Engineer: The target is a phage tail terminator protein from Paracoccaceae, and the binder is a 94-residue minibinder.

Target sequence: MLERIYDRLKNSGQFGDVLVVESIEAISSSAVTAAEDGSLFLTPWRERAKAPPYATGGHRQTVDFQFVTALVLRRHDDPRGDARARQFDASKALVEVLLAGWSPELSGFPVFLIGAEGTGLGNGVSIYAQTWQVSRFLTGAPT

Starting binder: SFVDEAERLADAGDRAGLVDYFVEHRREAESPESRIVFHIAFIRAGLASGSTLKALRRLLARFPERRDEVRAAIERTPDPRSRRILERILRALS

Predicted starting complex, target first:
Amino acid sequence: MLERIYDRLKNSGQFGDVLVVESIEAISSSAVTAAEDGSLFLTPWRERAKAPPYATGGHRQTVDFQFVTALVLRRHDDPRGDARARQFDASKALVEVLLAGWSPELSGFPVFLIGAEGTGLGNGVSIYAQTWQVSRFLTGAPT
Amino acid sequence: SFVDEAERLADAGDRAGLVDYFVEHRREAESPESRIVFHIAFIRAGLASGSTLKALRRLLARFPERRDEVRAAIERTPDPRSRRILERILRALS
């Protein structure tokens, strides 16, 4: 799942780096020291499993996989913020067009947006973190 | 060609189609010439990161003859925000 999401973001060719990190806290540390403007962090966030809907046959659960994309925003060279607003809108749209409604797996479950949050990191760096969800099936061995 | 298809999708404002087409044809778009075409098409569709803008600016600095492609793209771009992004890139290079 995460690898397919990473590949889609990476293969867009529109981010300087797509960086898989372990947690949101690790994003803050990495964003201050290494990230270029227009880098994107990708992190798994949470999984929530549903009980199997049927008691008979093979084991099959729906698992809701949640992940975060954190867009790195650096430097505001525009005193009035006009260029920053345009770049933010275009960068957010890029992530959203790549992910919203896209199905990473043959099951056909779409990725959808749950929420978003902006966080300042100091030194003219901020992140815009969007939380996404996509479902998958978890199947057990028939034995 | 894939250049013609990228321009057609950008002209139509087909953001999802443009993204899917580029992801599918990523390996064919590795040359500097192809990267210029796709970066312009993405910007025209309102899709850009800071890395998109920096990469295009660097390519146009190294290939100044390609700046006419940006001028032509501005004329074809109805969205005023996308036009202003492209115009700003040209101004930064002059």
């Amino acid at each position: 799942m995460l690898e397919r999401i990473y590949d889609r973001l990476k293969n867009s060719g529109q981010f300087g780096d797509v960086l898989v990190v372990e947690s949101i806290e690790a994003i803050s540390s990495s964003a201050v020291t290494a990230a270029e403007d227009g880098s994107l962090f990708l992190t798994p966030w949470r999984e929530r499993a549903k009980a199997p809907p049927y008691a008979t046959g093979g084991h099959r659960q729906t698992v809701d996989f949640q992940f975060v994309t954190a867009l790195v925003l650096r430097r505001h060279d525009d005193p009035r913020g006009d260029a920053r607003a345009r770049q933010f809108d275009a960068s957010k749209a890029l992530v959203e067009v790549l992910l919203a409604g896209w199905s990473p797996e043959l099951s056909g479950f779409p990725v959808f947006l749950i929420g978003a949050e902006g966080t300042g990191l100091g030194n003219g760096v901020s992140i815009y973190a969007q939380t996404w969800q996509v479902s998958r099936f978890l199947t057990g061995a028939p034995t | 060609s894939f250049v013609d298809e990228a321009e057609r999708l950008a002209d139509a404002g087909d953001r999802a189609g443009l993204v899917d087409y580029f992801v599918e044809h990523r390996r064919e778009a590795e040359s500097p010439e192809s990267r210029i075409v796709f970066h312009i098409a993405f910007i025209r569709a309102g899709l850009a990161s800071g890395s998109t803008l920096k990469a295009l600016r660097r390519l146009l600095a190294r290939f100044p003859e390609r700046r006419d492609e940006v001028r032509a793209a501005i004329e074809r771009t109805p969205d005023p925000r996308s036009r202003r992004i492209l115009e700003r890139i040209l101004r930064a290079l002059s």

Where is the site?

Analyst: It spans the target's helical residues around R8 to S12 and A83 to L98, plus loops at G13 to G16, E36 to G38 and A100 to W102. Every structure and every effect on binding here is a computational prediction, not a measurement.

Engineer: Please excuse the basic question, but what does G46W+A48L do to affinity?

Analyst: It is predicted to reduce it sharply. In this binder loop, G46 grazes target A90 and A93, while the backbone of A48 hydrogen-bonds to target A90 and S91. The variant has no reliable placement. Bulky side chains may not fit so close to the target helix, though neither mutation is tested alone. The start remains the working design.

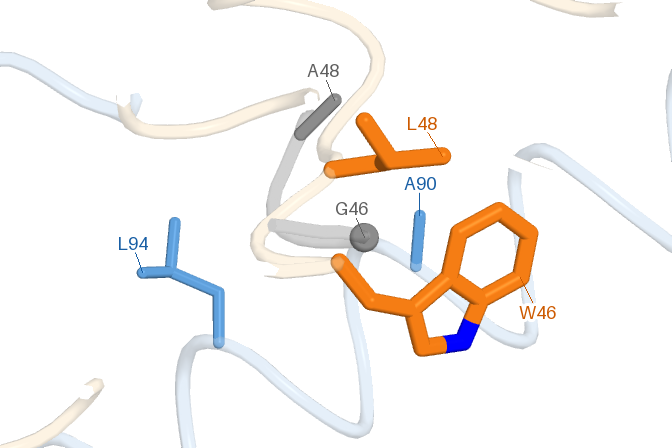
G46W+A48L near target A90 and L94, with old side chains gray, new ones orange and target residues blue. Only one of the repeated predictions is pictured each time, with dashes for its possible hydrogen bonds; some don't hold up in repeat predictions, and the text doesn't count them.

Engineer: How does L47F change affinity?

Analyst: It probably lowers it greatly, so L47 stays. That loop leucine rests on target A93, L94 and V97, and with phenylalanine no dependable complex emerges. Both are hydrophobic, so the rigid ring may be a poor shape for this patch.

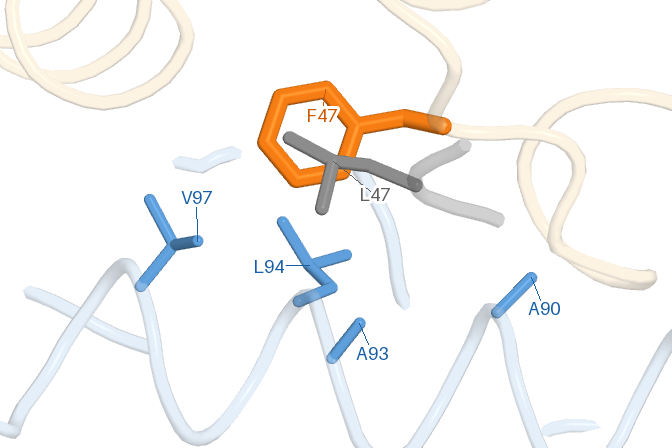
L47F beside target A90, A93, L94 and V97.

Engineer: Suppose A16R+R58K were introduced. What would happen to binding?

Analyst: It would likely improve. In binder helix 2, A16 only brushes target V97, whereas arginine reaches target W102 and hydrogen-bonds to the backbone of target A100, despite the like charge of target R8 nearby. Binder V23 gains contact with target S12, and binder R26 loses its hydrogen bond to target N11. Position 58 in helix 4 makes no lasting contact either way, so R16 is the plausible but unproven cause. Both mutations enter the working design.

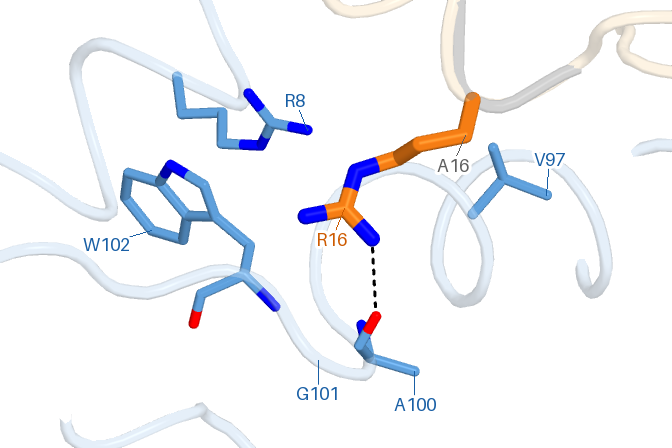
A16R with target R8, V97, A100, G101 and W102.

Engineer: Does V19D+F42L compromise recognition of the target?

Analyst: Yes, severely in the prediction, and the pair is dropped. V19 in helix 2 covers target V97 and L98, and F42 in helix 3 lies against target Q14 and L94. The variant cannot be placed with confidence. Burying a charge could be costly, as could shrinking the ring to leucine.

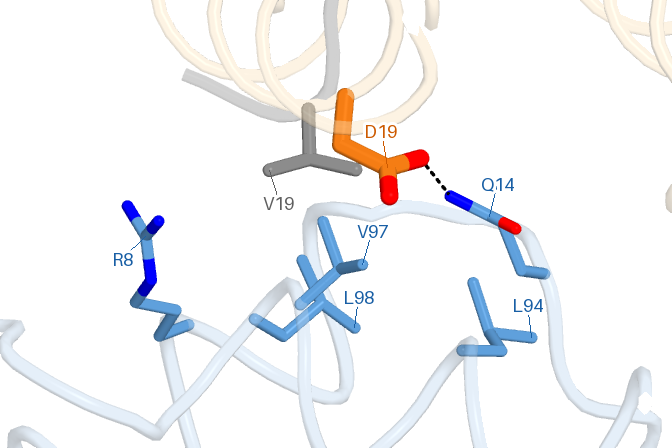
V19D among target R8, Q14, L94, V97 and L98.

Engineer: What does D20S+R81M do to affinity?

Analyst: It reduces predicted affinity a great deal, so neither is kept. Serine in helix 2 gives up the salt bridge to target R8. Methionine in helix 6 still touches target R86 but loses the bridge to target D89. Binder V23 also parts from target N11 and S12. Either charge pair may matter.

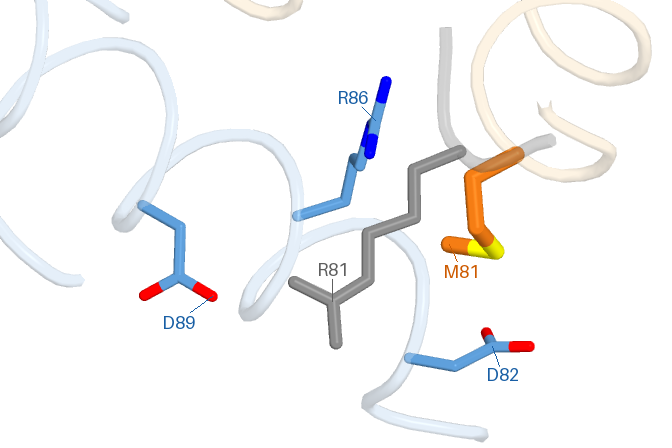
R81M near target D82, R86 and D89.

Engineer: How does S51F change affinity?

Analyst: It probably raises it. The helix 4 serine touches target F15 and G38 and hydrogen-bonds with the backbone of target G16 and D37. Phenylalanine trades those bonds for broader packing across target Q14, F15, G16, E36 and G38, while binder S49 loses touch with that last glycine. Glycine leaves backbone exposed, which may suit a flat ring. F51 joins the working design.

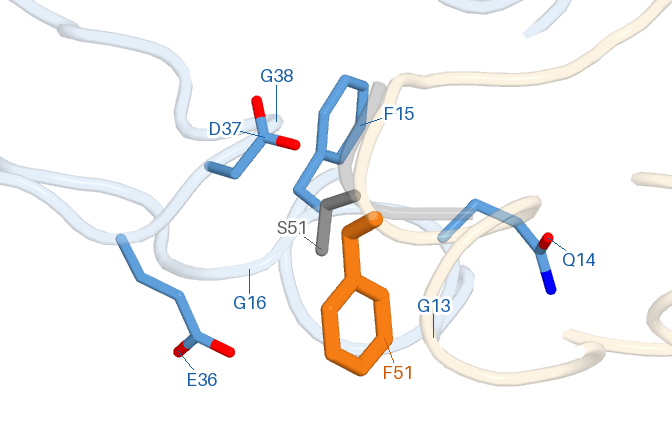
S51F against target G13 to G16 and E36 to G38.

Engineer: Suppose R16D+R26Y came next. What would happen to binding?

Analyst: It would probably weaken greatly, so the working design stands. Aspartate loses target A100 and W102 and merely skims V97, perhaps for lack of reach. Tyrosine in helix 2 keeps target N11 and adds G13. Binder K54 gains a salt bridge to target D37, but binder R81 loses its own to target D89, and binder A48 loses some backbone hydrogen bonding.

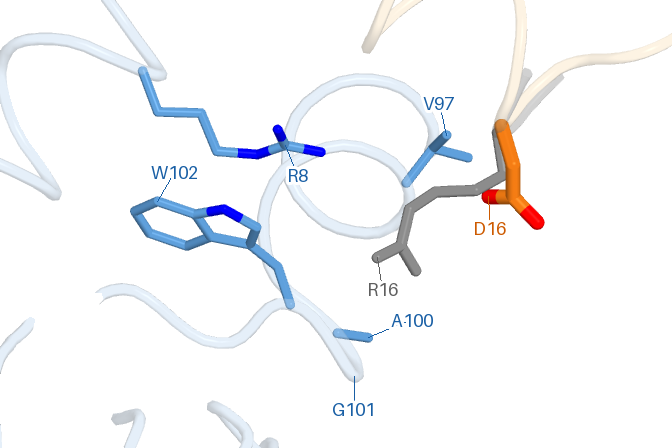
R16D with target R8, V97, A100, G101 and W102.

Engineer: Does R16H+F51E compromise recognition?

Analyst: Yes, modelled recognition suffers badly, and both are discarded. Histidine settles on target V97 instead of reaching A100 and W102. Glutamate retains only target F15 and G16, and its charge may be unwelcome near target E36 and D37. Binder H39 also loses its hydrogen bond to target Q14. This round cannot divide the blame.

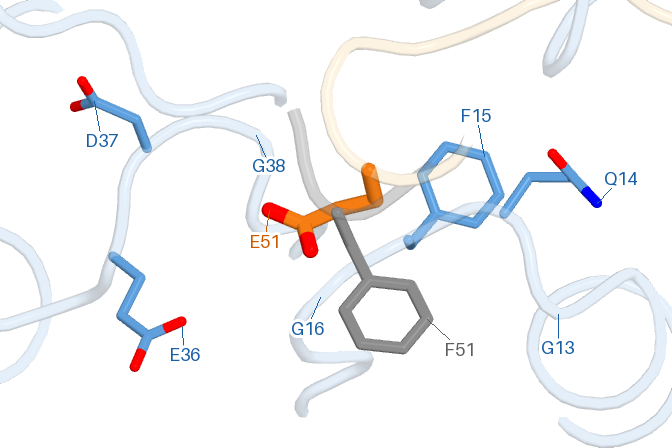
F51E against target G13 to G16 and E36 to G38.

Engineer: What does F22A+A48S do to affinity?

Analyst: It is predicted to raise it, and both go into the working design. In helix 2, the ring's packing on target S12 gives way to faint contact with target N11 and S12. Loop residue 48 keeps its backbone bonds to target A90 and S91 but loses the one to Q87. These contacts do not explain the gain.

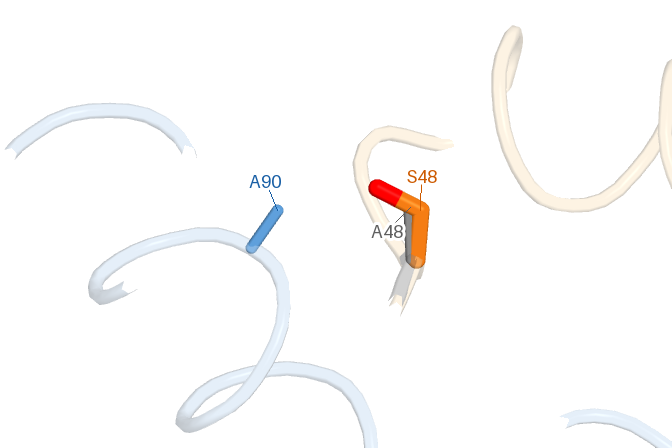
A48S beside target A90.

Engineer: How does R84Y change affinity?

Analyst: It probably leaves it about unchanged. In helix 6, tyrosine replaces a positive charge near target R86 with packing against that residue, and binder R81 gains contact there too. That sounds favorable, but solvent may already screen the repulsion. The working design keeps R84.

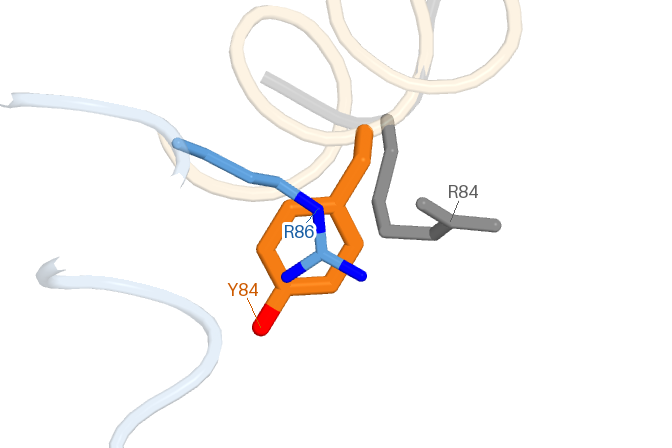
R84Y beside target R86.

Engineer: Suppose the binder carried V23I+F42K. How would binding respond?

Analyst: It would likely be much weaker, so neither is adopted. Isoleucine in helix 2 keeps target N11 and S12 but loses R8. Lysine stays on target Q14 and bonds to the backbone of S12, but leaves L94. Binder L47 slips off target A93 and V97, and binder H39 loses its bond to target Q14. A charge at 42 may unsettle the hydrophobic cluster, though isoleucine could contribute.

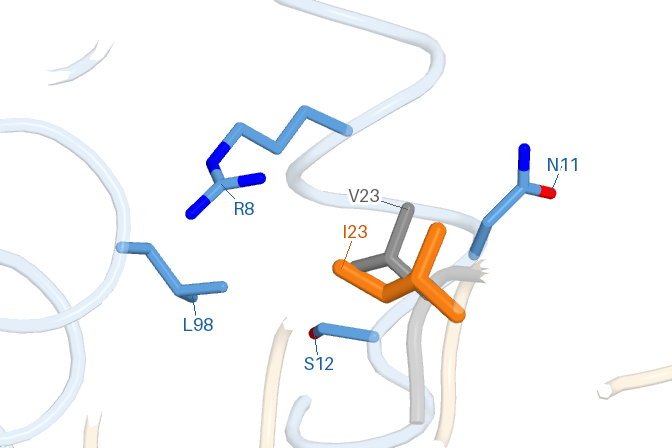
V23I among target R8, N11, S12 and L98.

Engineer: Does R16D+H39G compromise recognition?

Analyst: Yes, the computed loss is large, and the pair is rejected. The mutations remove the arginine that reaches target A100 to W102 and the helix 3 histidine that bonds to target Q14. Glycine may also loosen that helix. No trustworthy bound arrangement emerges, so the new contacts are unknown.

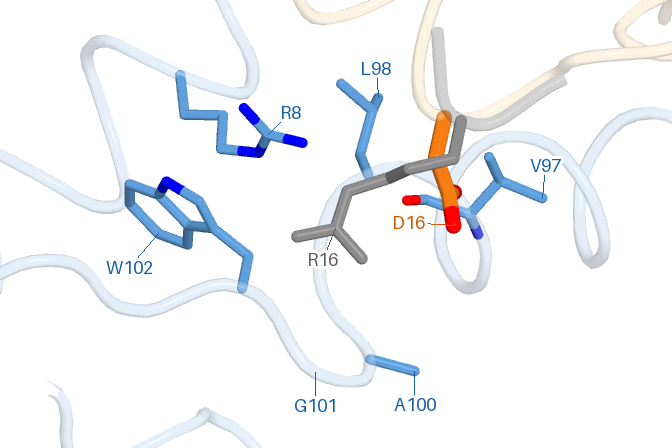
R16D, overlaid on the earlier design's pose, with target R8, V97, L98, A100, G101 and W102.

Engineer: What does F38K+L47F do to affinity?

Analyst: It is expected to reduce it, so the working design stays. Position 38 in helix 3 makes only glancing contact before and after. This time F47 does sit on target A93, L94 and V97, but binder R15 loses target V97, and binder F51 loses target E36 and G38. The ring may fit only by shifting the binder, though the lysine's share is unknown.

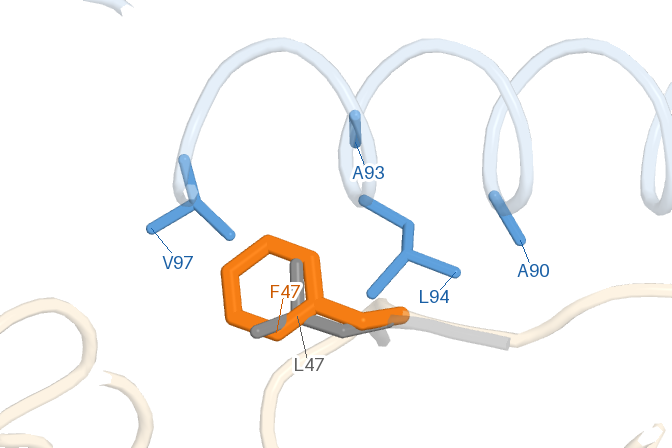
L47F with target A90, A93, L94 and V97.

Engineer: How does R26T+L47I change affinity?

Analyst: Probably very little, and the pair is not carried forward. Threonine still touches target N11 and adds a bond to its backbone. Isoleucine holds target A93 and L94 but not V97, and binder K54 gains a salt bridge to target E36. Both mutations may be tolerated, or their effects may cancel.

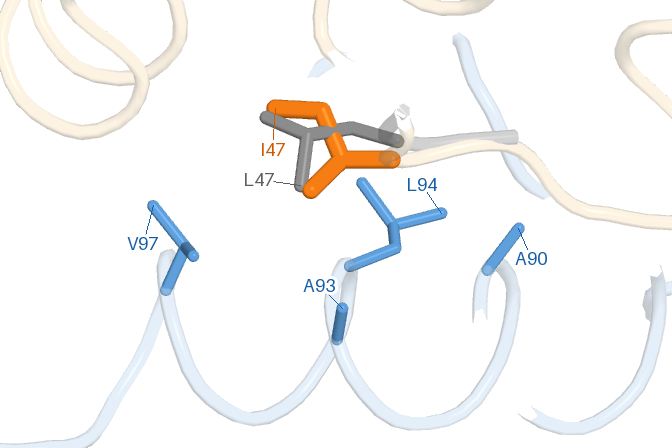
L47I with target A90, A93, L94 and V97.

Engineer: Suppose V19N were introduced. What would happen to binding?

Analyst: It would probably weaken, so V19 stays. Asparagine keeps target L98 but loses V97, as does binder L47. A polar amide seems a poor partner for this hydrophobic surface, consistent with the round containing V19D.

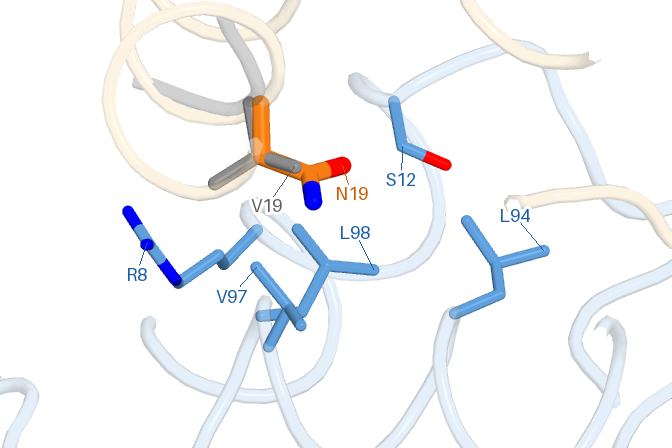
V19N among target R8, S12, L94, V97 and L98.

Engineer: Does F38L+L47N compromise recognition?

Analyst: Yes, predicted recognition falls steeply, and neither is kept. Asparagine leaves target A93, L94 and V97 to hydrogen-bond with Q14, while position 38 loses its light touch on that glutamine. Binder V19 comes off target V97, and binder F42 off target L94. The new bond apparently cannot replace the lost hydrophobic packing, though F38L may share responsibility.

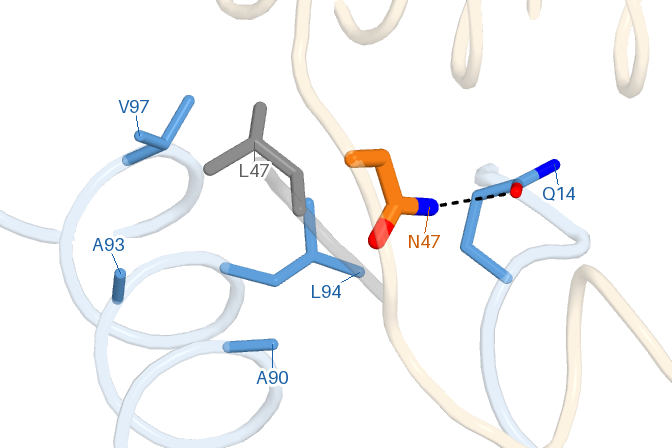
L47N with target Q14, A90, A93, L94 and V97.

Engineer: Which design comes out best overall?

Analyst: The one carrying A16R+F22A+A48S+S51F+R58K. It is predicted to bind far better than the start, with a confidently modelled interface.

Final binder: SFVDEAERLADAGDRRGLVDYAVEHRREAESPESRIVFHIAFIRAGLSSGFTLKALRKLLARFPERRDEVRAAIERTPDPRSRRILERILRALS

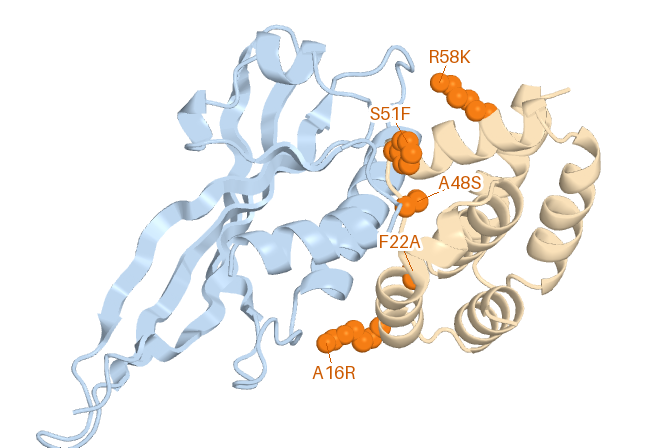
The final complex, with the target pale blue, the binder pale orange and side chains that differ from the start as orange spheres.

Engineer: So what does this target want from a binder?

Analyst: The predictions favor hydrophobic cover for target A93, L94, V97 and L98, supplied by binder V19, F42 and an aliphatic residue at 47. They also favor phenylalanine at binder 51, spanning the target loops around F15 and G38, the only gain traced to a single mutation. A long arginine at binder 16, reaching target A100 to W102, looks useful, though it always changes alongside another residue.

Around these, the favored design keeps binder D20 paired with target R8, binder H39 and T52 bonded to target Q14, and a small residue at binder 48 whose backbone meets target A90 and S91. The predictions argue against a polar residue at binder 19 and phenylalanine at 47. On the weaker evidence of paired mutations, they also discourage bulk at 46 and 48, asparagine at 47, lysine at 42, acids at 16 or 51, and removing the charges at 20 and 81 together.